Student: The target is human BTB/POZ domain-containing protein 19 (BTBD19): MEPLGLVVHGKAEPFSAALRSLVNNPRYSDVCFVVGQERQEVFAHRCLLACRCNFFQRLLGTEPGPGVPSPVVLSTVPTEAFLAVLEFLYTNSVKLYRHSVLEVLTAAVEYGLEELRELCLQFVVKVLDVDLVCEALQVAVTFGLGQLQERCVAFIEAHSQEALRTRGFLELSAAALLPLLRSDKLCVDEAELVRAARSWARVGAAVLERPVAEVAAPVVKELRLALLAPAELSALEEQNRQEPLIPVEQIVEAWKCHALRRGDEARGAPCRRRRGTLPREHHRFLDLSFK

The starting minibinder is: SKIVFIRIWAWRHSPERIIRWAWEEAREYAEEGYEVWIFIYGGTEEELRRIFEALKELLEKAGLKVRIEIKDGWIWIEARE

Backbone model:
């Protein structure tokens, strides 16, 4: 017969506050991180890190090295984001802010902190806006965060013209841009979308030190050139001669669609108008058989 | 047991620049006695494979003990003397 036992609990707030007081506190610390571009020193406690995080358990080992503790350099994580991670590890809670949550999310993924990752994801969705959404999409694509990716794409579809004008859009990788260009729900006229793609490719060309056409190659097939008016196609050809963006074969296929007065598709981009865009006179020829 | 952890966004830099950056950081810190951990995220599969093979070759030729993996858009490098 086992004795009857009862689990009892002390107050959570004083316990959490005591542990929070150890965040970045040299008292009793046995590891010093050198964090970010500014090489900010952050003091920490190996026992708390290792017991709460397998990444730190592996990184720090089970025993301190002999002599003076050696620094751990975290050269690319911002100090604010790292301190947020420490607060979560020490207290099982953290205050999240719109300006830093994507870096905290990144650190949570890097350190294998699944609960913090999920909490950050929930927060990002709540604070999503036109100025954050493209950066959030990039993070989602980079780390394979499918739910966040879907929410970002849906947000951009609802705010298409505004989102395409942001710096975050210009800084997207090709992999992050593809889901947007594939979407029938992207509410942007195709001529405007071609201009946005060229602006995007120019920024990528400068950053990657590669020709615009090479940067654009992974995404240009998703542009629906048959939707352009003949005058717009002609202007595109002139622009393409001066600054190549789109393979000439793709432009030729668009001309074939106009010349044959059919919605024929070459293998590649569909002829469908994006949902919510205004119909144009030449679109009638692309959809003749099914009116 | 000194360690340095470096994150690189592959889609923000050319493959050649990433290779040089990672090589220089790894060599510099390893000479100071650090174990070097480098995570490279994003980029196309082709670009990441190119970076992977170049860095593996460069780091091993430098006499470093290297553990390097590539998985679904991630390169993980652990290097030490």
């Amino acid at each position: 017969m086992e004795p009857l036992g009862l689990v009892v609990h002390g107050k959570a707030e004083p316990f959490s506050a005591a542990l929070r007081s150890l965040v970045n506190n040299p008292r009793y610390s046995d590891v010093c991180f050198v964090v970010g571009q500014e090489r900010q020193e952050v003091f920490a406690h190996r026992c708390l890190l290792a017991c709460r995080c397998n990444f730190f358990q592996r990184l720090l080992g089970t025993e301190p090295g002999p002599g003076v503790p050696s620094p751990v350099v975290l050269s690319t994580v911002p100090t604010e984001a790292f301190l947020a991670v420490l607060e979560f590890l020490y207290t099982n809670s953290v205050k999240l802010y719109r300006h830093s949550v994507l870096e905290v999310l990144t650190a949570a993924v890097e350190y294998g902190l699944e609960e913090l990752r999920e909490l950050c994801l929930q927060f990002v969705v709540k604070v999503l806006d036109v100025d954050l959404v493209c950066e959030a999409l990039q993070v989602a694509v980079t780390f394979g965060l499918g739910q966040l990716q879907e929410r970002c794409v849906a947000f951009i579809e609802a705010h298409s013209q505004e989102a395409l004008r942001t710096r975050g859009f210009l800084e997207l990788s090709a992999a992050a841009l593809l889901p947007l260009l594939r979407s029938d729900k992207l509410c942007v006229d195709e001529a405007e979308l071609v201009r946005a793609a060229r602006s995007w490719a120019r920024v990528g060309a400068a950053v990657l030190e590669r020709p615009v056409a090479e940067v654009a190659a992974p995404v240009v097939k998703e542009l629906r050139l048959a939707l352009l008016a003949p005058a717009e196609l002609s202007a595109l050809e002139e622009q393409n001669r001066q600054e190549p963006l789109i393979p000439v074969e793709q432009i030729v296929e668009a001309w074939k669609c106009h010349a044959l007065r059919r919605g024929d598709e070459a293998r590649g981009a569909p002829c469908r108008r994006r949902r919510g865009t205004l119909p144009r006179e030449h679109h009638r020829f692309l959809d003749l058989s099914f009116k | 047991s000194k360690i340095v952890f470096i994150r690189i966004w592959a889609w923000r830099h050319s493959p050649e620049r990433i290779i040089r950056w990672a090589w220089e950081e790894a060599r510099e810190y390893a000479e100071e006695g650090y174990e070097v951990w480098i995570f490279i995220y994003g980029g196309t599969e082709e670009e990441l494979r190119r970076i992977f093979e170049a860095l593996k070759e460069l780091l091993e030729k430098a006499g470093l003990k290297v553990r390097i993996e590539i998985k679904d858009g991630w390169i993980w490098i652990e290097a030490r003397e």

Where does it sit?

Tutor: Its first strand pairs with the target backbone around V73 and S75, while its side chains reach target helices bearing F55, L59, E110 and F143. All structures and binding outcomes here are predicted rather than measured.

Student: What does the binder mutant H13W+W21Y+W74T do?

Tutor: Beforehand, H13 grazes target L208, W21 has no lasting contact, and W74 rests against target V109 and F143. The combination is predicted to be slightly helpful and becomes the working design. W13 brushes target V207 and L208, while Y21 and T74 make no regular contact. The contacts don't explain the gain.

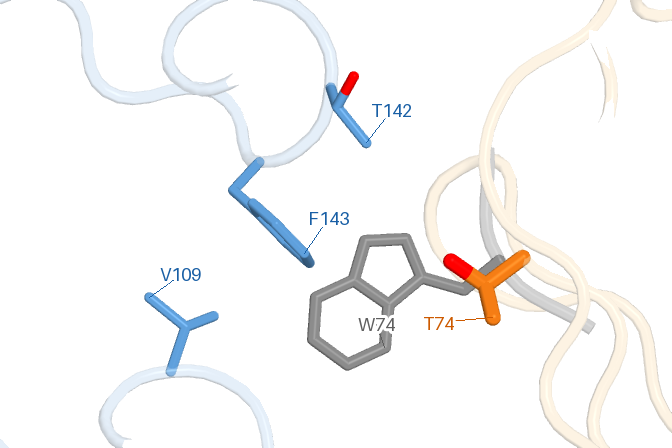
W74T is shown near target V109 and F143, with the old side chain gray, the new one orange and target residues blue. Here and below, any dashes link polar atoms that lie close in one sampled model; only those that persist from model to model count as bonds in the text.

Student: And W11Y+W13H+E24K?

Tutor: W11 lies against target Q138, T142 and S173, W13 has its glancing contacts, and E24 has nothing steady. This mutant is predicted to be harmless, and the working design stays. Y11 loses target T142 but keeps the other two, so a smaller aromatic ring may suffice.

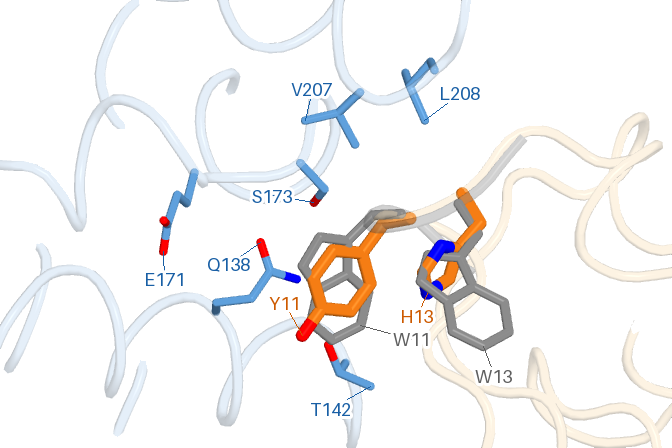
W11Y+W13H is shown with target Q138, T142, S173, V207 and L208.

Student: How about W13H+S14D+F39R?

Tutor: W13 skims target V207 and L208, S14 skims target L208 and E209, and F39 currently has no stable partner. No difference is expected, so nothing carries forward. D14 forms a salt bridge with target R210, and binder R39 hydrogen-bonds to the backbone of target E110. Binder E47 loses its own bridge to that arginine, perhaps offsetting the gains.

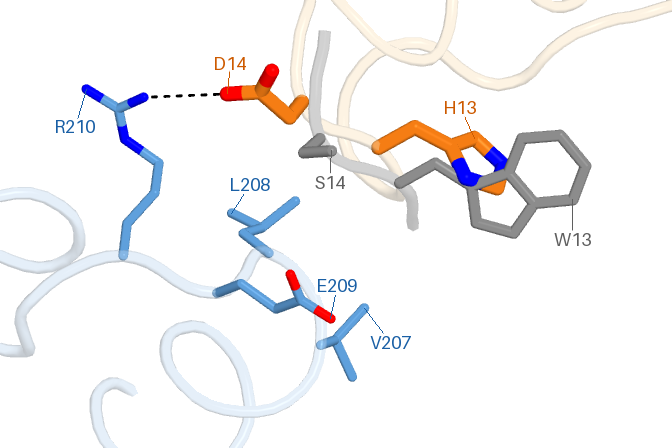
S14D+W13H appears beside target V207, L208, E209 and R210.

Student: What happens with A10I+W13H+R50E?

Tutor: Neither A10 nor R50 touches the target consistently, and W13 does so only lightly. These changes are expected to hurt badly and are dropped. I10 and E50 gain no partners, and H13 still grazes target L208, leaving the loss unexplained. Since histidine is tolerated there in other mutants, suspicion falls on the other two changes.

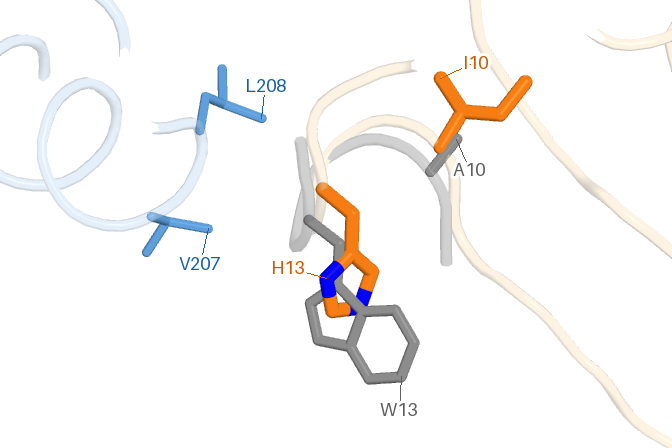
W13H+A10I is drawn with target V207 and L208.

Student: And I3L+W13H+E47L?

Tutor: I3 contacts target L59 and makes backbone hydrogen bonds to target P71 and V73. W13 has its light contacts, and E47 pairs with target R210. The mutant is expected to help slightly and becomes the working design. L3 adds target V72, H13 remains peripheral, and L47 has no steady contact. Binder E16 now bridges to target R210, while binder S14 and R17 engage target E209. That rearrangement may contribute, but no single change can be credited.

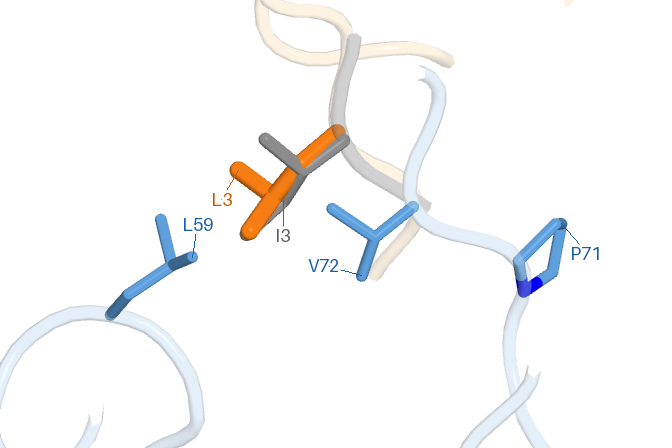
I3L is shown among target L59, P71 and V72.

Student: What about W11E+S14K?

Tutor: W11 covers target Q138, T142 and S173 and hydrogen-bonds to the backbone of target E171. S14 touches target L208 and hydrogen-bonds to target E209. The pair is predicted to be very harmful and is discarded. The binder can no longer be placed reliably, so its new contacts are unknown. Losing the broad ring, adding charges to this loop, or both could be responsible.

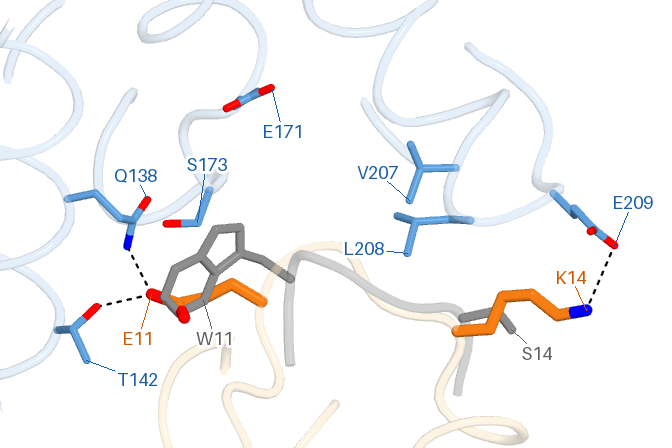
W11E+S14K appears with target Q138, T142, E171, S173, L208 and E209.

Student: How does K2Y+L3I+L47Y fare?

Tutor: K2 touches target P71, L3 touches target L59 and V72, and L47 lacks a regular partner. This set is expected to hurt, so it is left behind. Y2 lies along target P64, P69 and S70, and Y47 reaches target L208 and E214. However, I3 loses target V72, binder W11 loses target T142, and contacts with target E209 dwindle. The tyrosines may gain their contacts at the expense of better ones.

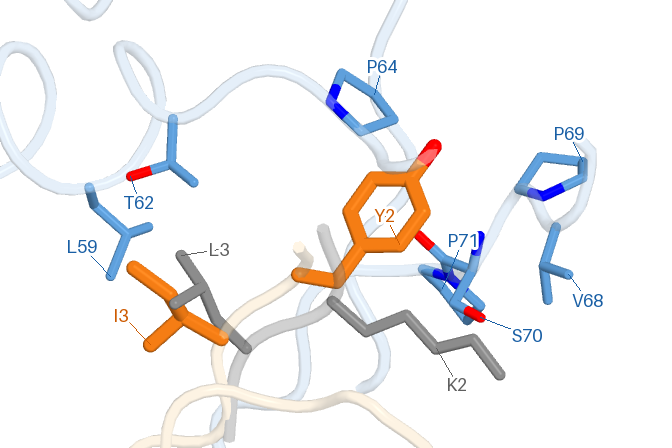
L3I+K2Y is shown near target L59, P64, P69, S70 and P71.

Student: And L3W+F5M+L47E?

Tutor: L3 meets target L59 and V72, F5 nestles among target F55, L59, V72 and L74, and L47 remains unengaged. The changes are predicted to be harmless but aren't kept. W3 hydrogen-bonds to the backbone of target L59, M5 retains target F55 and L74, and E47 takes target R210 from binder E16. The strand pairing survives, which may explain the tolerance.

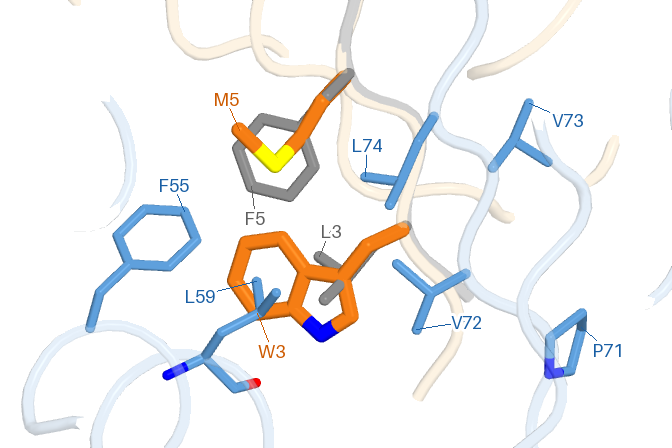
F5M+L3W is drawn with target F55, L59, V72, V73 and L74.

Student: What does L3F+F39R+R67E do?

Tutor: L3 sits against target L59 and V72, while F39 and R67 have no persistent contacts. Predicted to be helpful, this mutant becomes the working design. F3 keeps both hydrophobic partners, binder R39 hydrogen-bonds to the backbone of target E110, and binder E78 gains a salt bridge with target R58. E67 has no steady partner, but might ease repulsion near that arginine. The individual contributions remain unresolved, and F39R appeared earlier without a net gain.

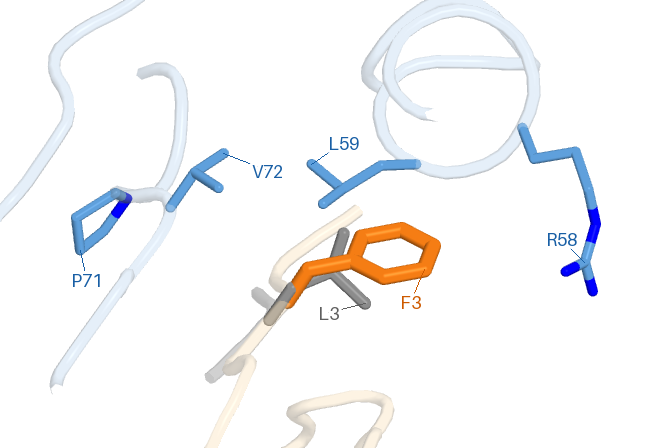
L3F appears beside target R58, L59, P71 and V72.

Student: How about R12K+E25M?

Tutor: R12 just brushes target V207, and E25 makes no lasting contact. The pair is expected neither to help nor to hurt, and isn't adopted. K12 and M25 behave like their predecessors, suggesting that both positions are peripheral.

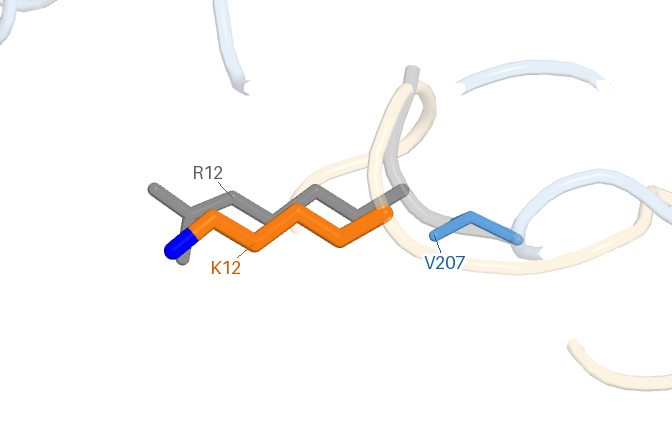
R12K is shown with target V207.

Student: And F3I alone?

Tutor: F3 presses against target L59 and V72. Replacing it is predicted to be harmless, though the working design keeps F3. I3 loses target V72 but retains target L59 and the backbone bond to target V73, so the ring seems dispensable.

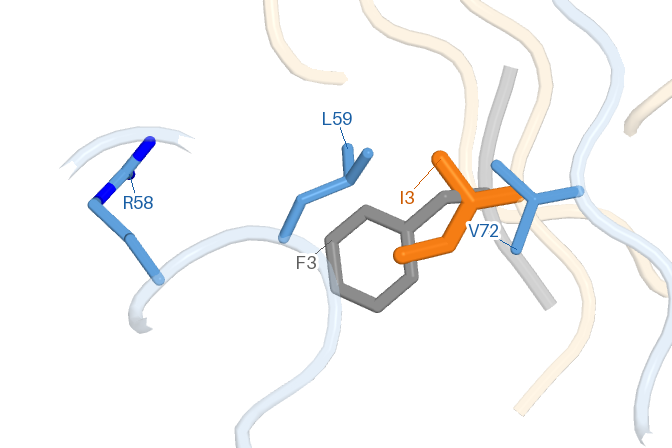
F3I is drawn beside target R58, L59 and V72.

Student: What about W11V?

Tutor: W11 spans target Q138, T142 and S173. This change is predicted to be harmful and is set aside. V11 loses target T142, although binder R12 gains hydrogen bonds to the target backbone. Tyrosine lost the same contact without evident cost, so the likelier problem is losing a broad aromatic face.

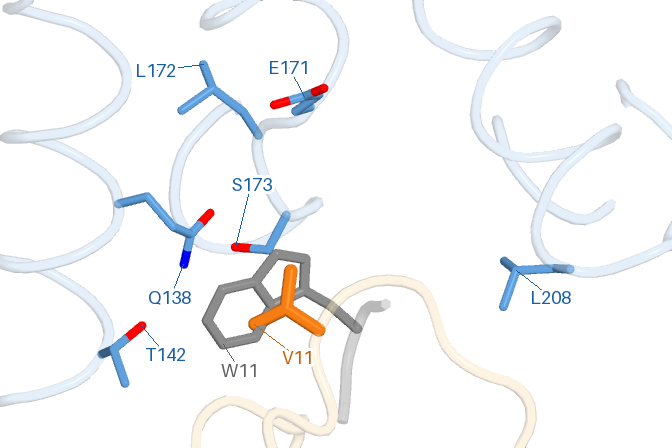
W11V appears among target Q138, T142, E171, L172 and S173.

Student: And T44S?

Tutor: T44 sits in a loop with no regular target contact. The swap is predicted to be harmless and isn't retained. S44 has no partner either, so the missing methyl group probably matters little.

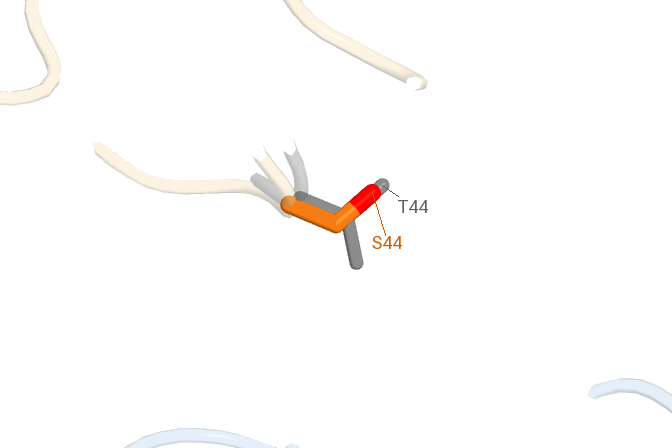
T44S is shown with no target residue close enough to draw.

Student: What happens with F3I+L47M?

Tutor: F3 contacts target L59 and V72, while L47 has nothing steady. No real difference is expected, and the working design stands. I3 again keeps target L59, and M47 only grazes target L208, probably too lightly to matter.

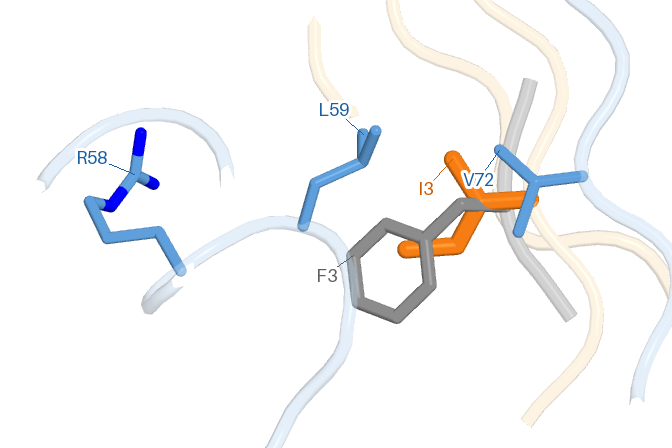
F3I is shown in this mutant with target R58, L59 and V72.

Student: Which design comes out best overall?

Tutor: The one carrying I3F+W21Y+F39R+E47L+R67E+W74T relative to the start. It is predicted to bind far better, with a confidently modelled interface: SKFVFIRIWAWRHSPERIIRYAWEEAREYAEEGYEVWIRIYGGTEELLRRIFEALKELLEKAGLKVEIEIKDGTIWIEARE

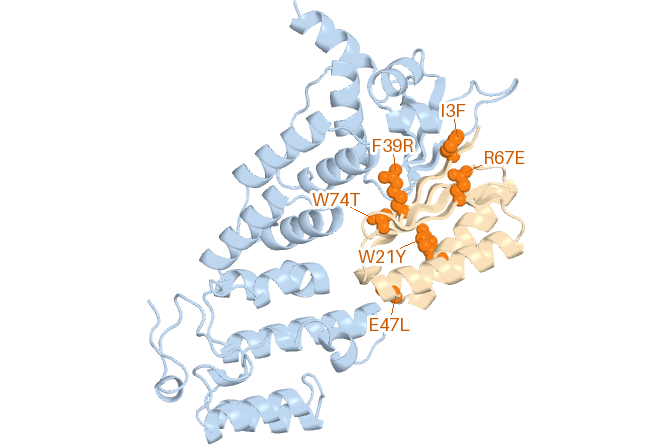
The final complex shows the target in pale blue and the binder in pale orange, with side chains that differ from the start as orange spheres.

Student: So what does this target want from a binder?

Tutor: The predictions favor a strand paired with target V73 and S75, with hydrophobic side chains at binder positions 3 and 5 facing target L59, F55 and L74. Their exact identity seems flexible. Binder R7 bridges to target E103 and E110, binder W9 and Y41 cover target T142 and F143, and binder W37 covers target F55, R58 and L59, though no mutant tests those four binder residues.

The best model also has binder E16, R17 and E78 meeting opposite charges on target R210, E209 and R58, respectively. At binder position 11, the predictions favor a large aromatic side chain over valine. They also favor avoiding W11E+S14K, A10I+R50E and K2Y+L47Y, although the blame within those mutants remains unassigned.